# Designing a nanobody against a bacterial PIN domain-containing protein

The nanobody covers a mostly helical surface of its target, a bacterial PIN domain-containing protein. Acidic and basic side chains lie beside a hydrophobic patch, with a short strand and a loop along one edge. Every structure and outcome described here is computed rather than measured.

Target sequence: MRCLIDTNILISAALFPASVPAQAFFKAVTPPHDAVVCDYSFDEMRRVFNRKFPNRIPDFERFVSTMALSVDIVATPPEGEEEAQGDEAKIRDMKDRPIYRAAVAAKVDAILTGDKDFLESGIIQPAMLTVAEFMRTA

Starting nanobody: EVQLVESGGGLVQPGGSLRLSCAASGFSFRTYTMSWVRQAPGKGLEWIGRISVGSSPKYNPSLQSLVTISRDNSKNTLYLQMNSLRAEDTATYYCARTLTMDGPPDYWGQGTTVTVSS

Predicted complex (target, then binder):
Amino acid sequence: MRCLIDTNILISAALFPASVPAQAFFKAVTPPHDAVVCDYSFDEMRRVFNRKFPNRIPDFERFVSTMALSVDIVATPPEGEEEAQGDEAKIRDMKDRPIYRAAVAAKVDAILTGDKDFLESGIIQPAMLTVAEFMRTA
Amino acid sequence: EVQLVESGGGLVQPGGSLRLSCAASGFSFRTYTMSWVRQAPGKGLEWIGRISVGSSPKYNPSLQSLVTISRDNSKNTLYLQMNSLRAEDTATYYCARTLTMDGPPDYWGQGTTVTVSS
């Protein structure tokens, strides 16, 4: 399963290596699965650590250096000012739409997320999976 | 121990092209946004553009038709391709590392000088 991993899962995995989000991350990077992270989410993760967890920067740098070898880091399609169409319009928060566009462009099977904006969107493809749902898959 | 070393500057004729390189060491190059900035003699700094960790470039709108930024993560190298050079492009060109796509630089190179002259 090709999975795009949402920023909050990555932040949790970096902060808490024994957590369920960290286990989901390791499952997602292990064959037969294939992990994708968009540059928009990567940038947000770095912003959060520098602003909220400056004392954890060494742990963050170790995590991202290893992650970069294990995931497919993809470009986020350019943000247009045009209103979203189709399934993208079902995502209410404008800040989540770039993540969705990257997932579609990278042809992922699923987005791993805890965000209700994705989970309650009604979007079927890519699938919107919680960490718990993903951990129950083969 | 972060190091950024620019190269490829020199004298070029108007209308010519030039490719600058920036060799990076002492950090995980592929996990950082990288940028180019220039300073013409007697002028302030001018942002040229940046390239994200996903290799997504963004440019100063006034320069975007003249420049292309690329990166090669396997060689820890950032590139700036410049075309249709004019006298006003004479400047020192700096490679910079940034924390985010829109953030300020935290490390700079020493610069490489480009002179556009007949």

Numbering runs sequentially along each chain, not by an antibody scheme. Of the binder's three loops, CDR1 meets target F42, R46, E61, V64 and A68, CDR2 meets target D39, F42 and A75, and CDR3 meets target D43 and R47. Each candidate is made from, and compared with, the best design so far, called the working design.

Candidate 1. S52T/G54L changes CDR2, where S52 hydrogen-bonds to target D39 and G54 grazes target D39, I73, V74 and A75. The pair makes predicted binding weaker and is dropped. The model cannot place this binder reliably. Leucine may crowd the target's strand, but the two effects cannot be separated here.

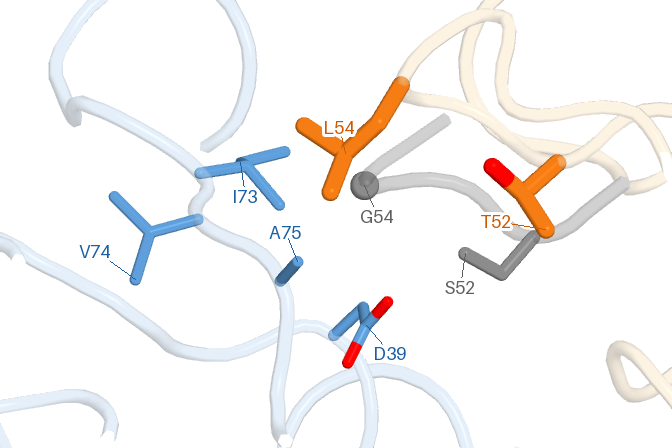
S52T/G54L, with old side chains in gray, new ones in orange, and target D39, I73, V74 and A75 in blue. In every panel, a dashed line is a polar contact in that particular model; the text follows the consensus of the predictions, so the two can differ.

Candidate 2. Y32Q/L99V alters two loops. In CDR1, Y32 lies against target R46 and hydrogen-bonds to it and E61; in CDR3, L99 brushes target D43, R46 and N50. With both replacements present, modelled binding appears greatly diminished, so neither is kept. No dependable pose emerges, though Y32 has more contacts to lose.

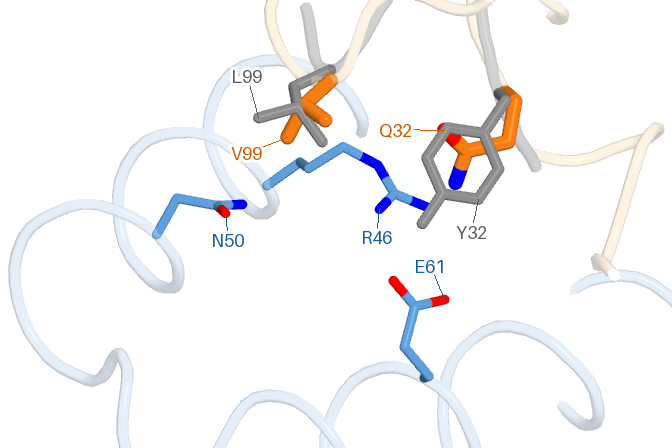
Y32Q/L99V laid onto the working design's pose, with target R46, N50 and E61.

Candidate 3. Y32Q alone replaces the tyrosine that engages target R46 and E61. It seems to hurt predicted binding badly and is discarded. The pose is uncertain even without L99V. Glutamine can form hydrogen bonds, but probably cannot match the ring's reach or its flat surface against arginine.

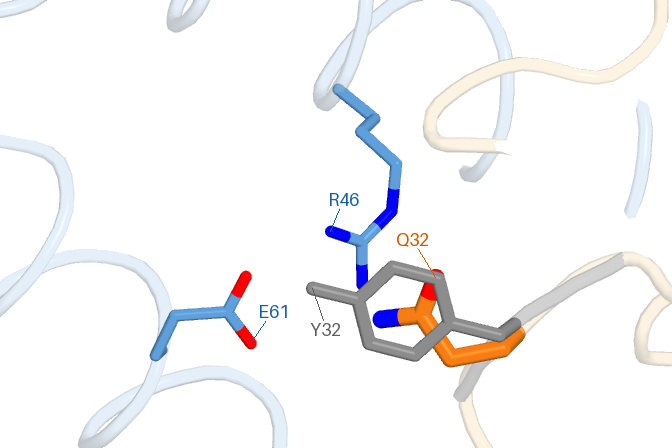
Y32Q laid onto the working design's pose, with target R46 and E61.

Candidate 4. M101R replaces a CDR3 methionine that rests on target D43 and hydrogen-bonds to it through the backbone. This improves predicted affinity and joins the working design. R101 forms salt bridges with target D39 and D43 and lies against Y40 and D43, while binder V53 gains contact with target I73. A long, positive side chain likely suits these carboxylates, a helical turn apart, better than neutral methionine does.

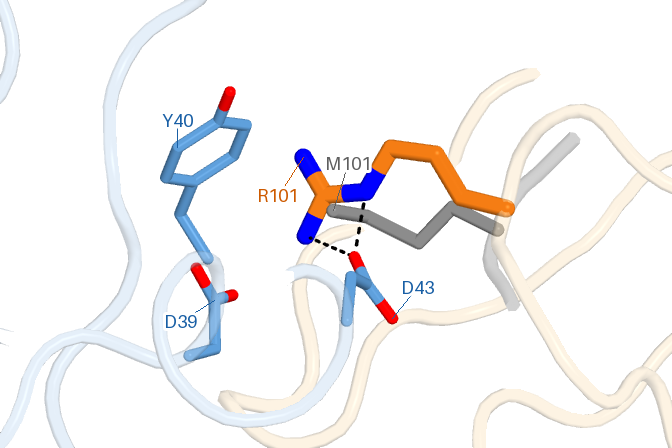
M101R with target D39, Y40 and D43.

Candidate 5. P105F changes a CDR3 proline that has no lasting contact with the target. With it, the binder is predicted to bind far less tightly, so proline stays. There is no trustworthy pose, and contacts do not explain the loss. Proline restricts the backbone and may hold the loop in shape.

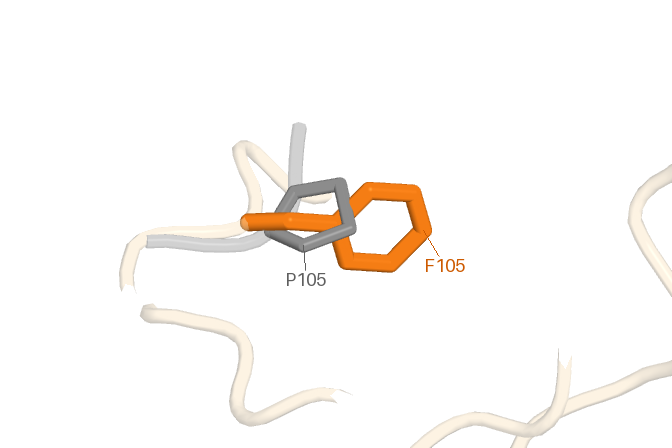
P105F, with no target residue close enough to draw.

Candidate 6. S52T adds a methyl group to the CDR2 serine that touches and hydrogen-bonds to target D39. The computed verdict is an impaired binder, and the working design is unchanged. T52 makes the same kinds of contact, so these leave the decline unexplained.

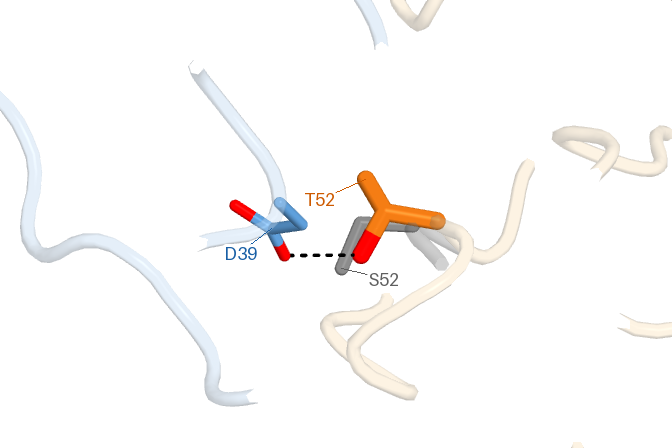
S52T with target D39.

Candidate 7. S28N/S56Y enlarges two serines in light contact with the target: S28 in CDR1 near target S65, and S56 in CDR2 near target D39 and A75. The pair makes predicted binding much weaker and is dropped. Yet N28 hydrogen-bonds to target S65, and Y56 lies against target A75 and P78. Extra contacts need not help; bulk at either site may disturb the overall fit.

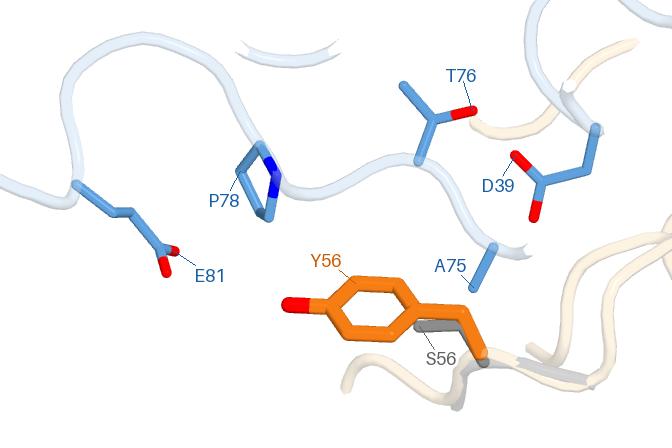
S56Y with target D39, A75, T76, P78 and E81.

Candidate 8. R30P/L99P puts prolines into CDR1, where R30 rests on target A68, and CDR3, where L99 skims target R46 and N50. In their presence, modelled binding appears sharply diminished, and neither is retained. The binder finds no convincing placement. Proline removes a backbone hydrogen-bond donor and could distort either loop.

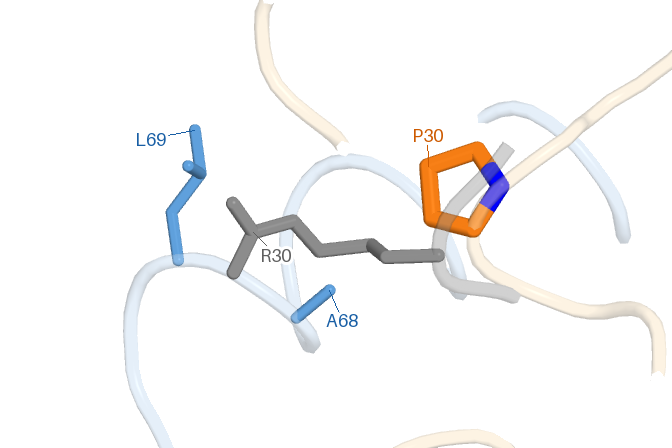
R30P with target A68 and L69.

Candidate 9. R30N exchanges the arginine lying on target A68 for a short, neutral amide. It seems to hurt predicted binding severely and is set aside. The pose is unresolved, but asparagine plausibly lacks the length to cover this part of the helix.

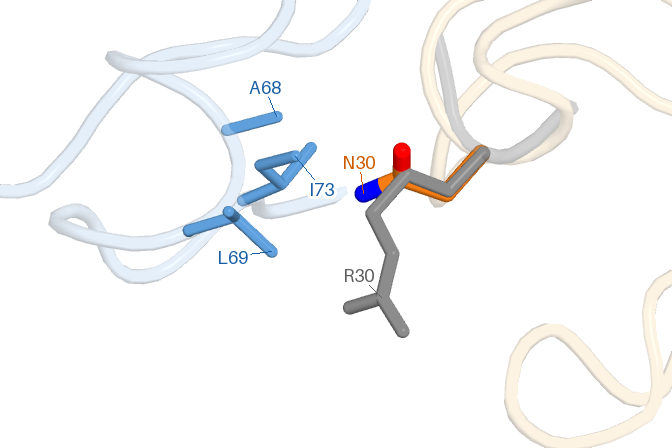
R30N laid onto the working design's pose, with target A68, L69 and I73.

Candidate 10. R30F/T100D changes the same arginine over target A68, along with a CDR3 threonine that leans on target R47. The pair greatly weakens predicted affinity and is discarded. Aspartate near R47 sounds attractive, but there is no reliable pose to show a salt bridge, and either replacement could be responsible.

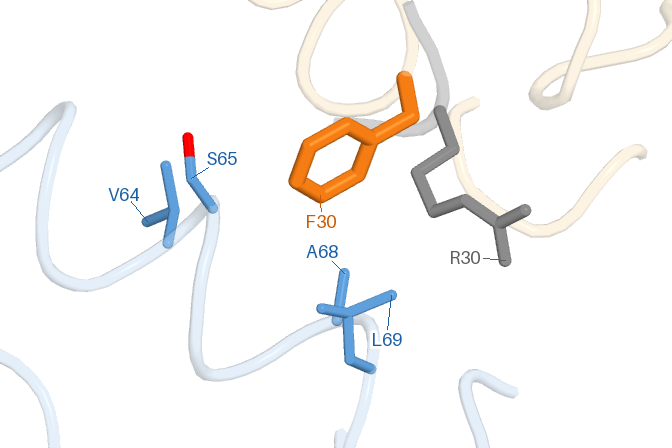
R30F with target V64, S65, A68 and L69.

Candidate 11. T31H replaces a CDR1 threonine that sits against target F42 and hydrogen-bonds to target R46 through both backbone and side chain. With histidine, the binder is expected to bind much less tightly, so threonine stays. The new contacts are uncertain. The ring is probably too large for a site that fits threonine's methyl and hydroxyl.

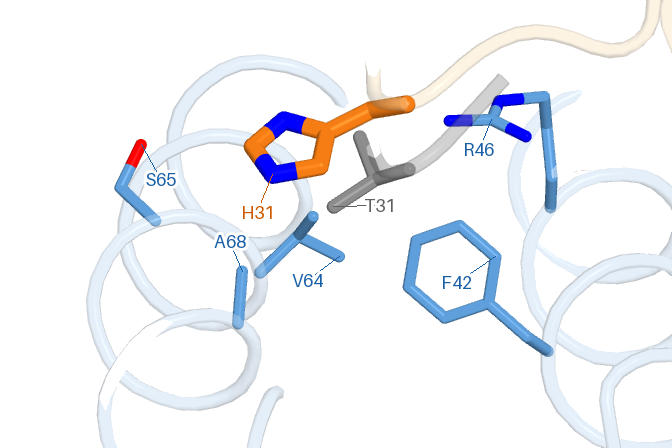
T31H with target F42, R46, V64, S65 and A68.

Candidate 12. R30Y offers target A68 an aromatic ring in place of the binder's arginine. The predicted verdict is a badly impaired binder, and R30 remains. Again no pose is dependable. Taken with asparagine, and consistent with the proline and phenylalanine pairs, this suggests that the site prefers arginine's flexible length, its charge, or both.

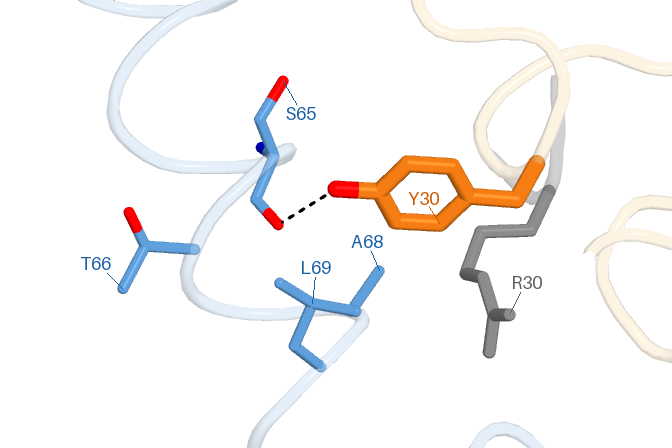
R30Y with target S65, T66, A68 and L69.

Candidate 13. Y32Q/T33R changes CDR1 neighbors: Y32 engages target R46 and E61, while T33 only just reaches target D43. The pair makes computed binding far weaker and is dropped. The model settles on no clear pose. Y32Q already causes a large loss alone, so we learn only that T33R does not rescue it.

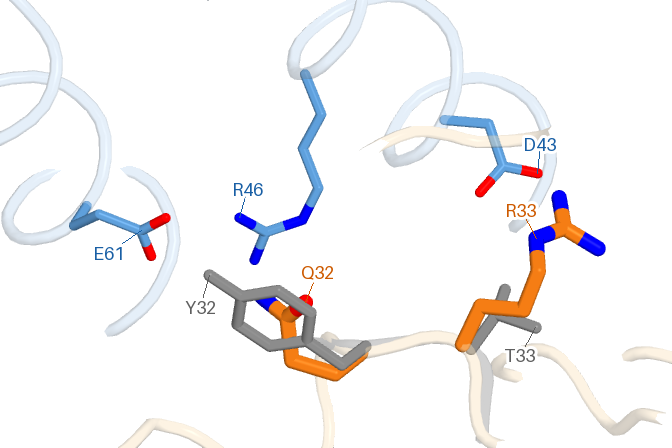
Y32Q/T33R laid onto the working design's pose, with target D43, R46 and E61.

Candidate 14. S28I puts a branched hydrophobic side chain where the CDR1 serine grazes target S65. In its presence, predicted binding appears strongly diminished, so serine is kept. I28 presses against target S65, but binder T100 loses its contact with target R47. Added bulk may tilt the binder, which would also fit the candidate containing S28N.

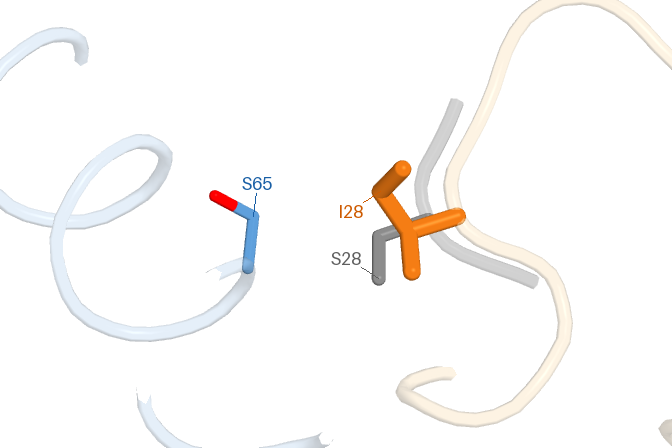
S28I with target S65.

Candidate 15. S52T/S56A changes two CDR2 serines: S52 touches and hydrogen-bonds to target D39, and S56 brushes target D39 and A75. The pair seems to help predicted binding greatly, and both replacements enter the working design. T52 keeps the hydrogen bond without the close packing, and A56 remains in faint contact, so these contacts do not explain the gain. Since S52T alone is unfavorable, S56A makes the difference when T52 is present, perhaps by letting the loop settle differently. S56A by itself is untested.

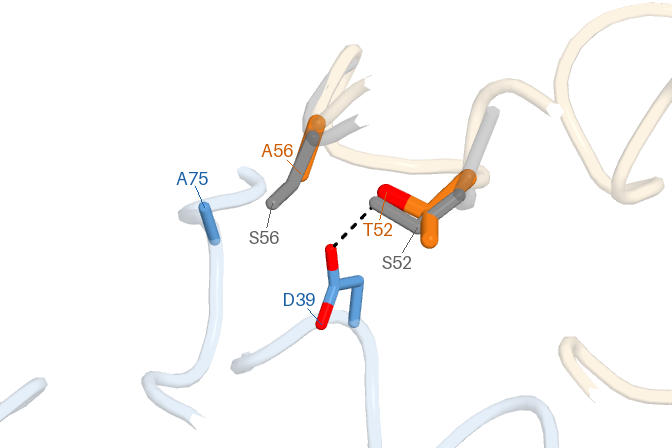
S52T/S56A with target D39 and A75.

Candidate 16. G54A adds a methyl group to the CDR2 glycine, whose backbone now hydrogen-bonds to target D39. It weakens predicted affinity and is not kept. A54 contacts target D39, I73, V74 and A75, but the hydrogen bond disappears. Binder T52 and V53 gain packing against target D39, and R101 against target Y40, while V53 loses target I73. As may also happen with leucine, a side chain here seems to displace the loop.

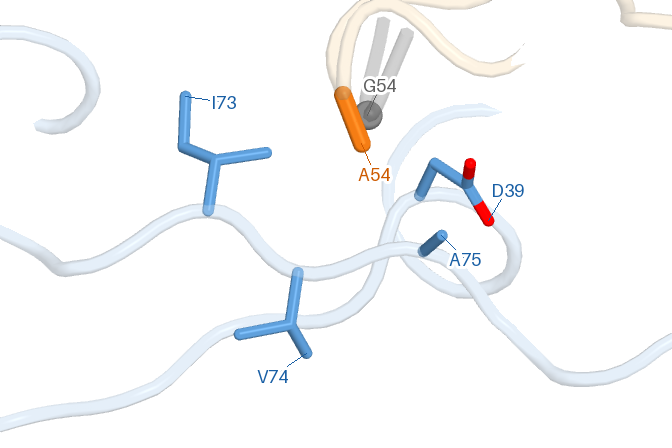
G54A with target D39, I73, V74 and A75.

The best design overall is candidate 15, which carries S52T/S56A/M101R. It is predicted to bind far better than the starting nanobody, and its interface is modelled with confidence.

Final nanobody: EVQLVESGGGLVQPGGSLRLSCAASGFSFRTYTMSWVRQAPGKGLEWIGRITVGSAPKYNPSLQSLVTISRDNSKNTLYLQMNSLRAEDTATYYCARTLTRDGPPDYWGQGTTVTVSS

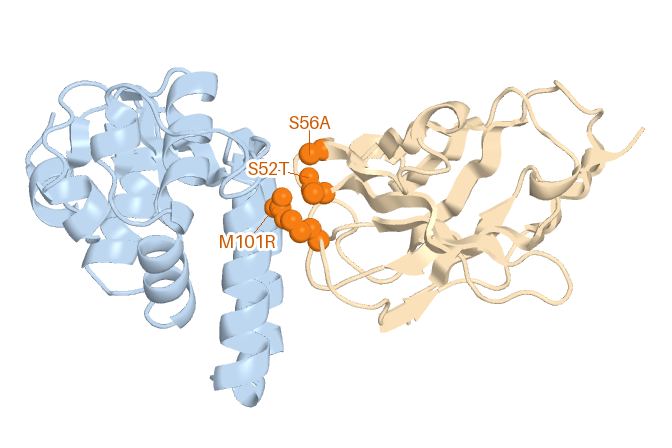
The final complex, with the target in pale blue, the binder in pale orange, and the side chains that differ from the start as orange spheres.

On this target, the predictions favor a binder that complements the acidic pair D39 and D43. Binder position 101 does best with a long, positive side chain that reaches both, while a hydroxyl at 52 and the backbone of G54 hydrogen-bond to target D39. Threonine at 52 is favored only alongside alanine at 56. Binder V53 covers the hydrophobic target residues F42 and I73, and T100 rests against target D43 and R47.

In CDR1, the predictions favor the starting residues: small S28 hydrogen-bonding to target S65, long R30 across target A68 and L69, compact T31 against target F42, V64 and R46, and aromatic Y32 engaging target R46 and E61. They argue against added bulk at binder positions 28, 31 and 54, short or aromatic side chains at 30, losing the tyrosine at 32, and exchanging P105 for a large aromatic residue, even though that proline makes no steady contact.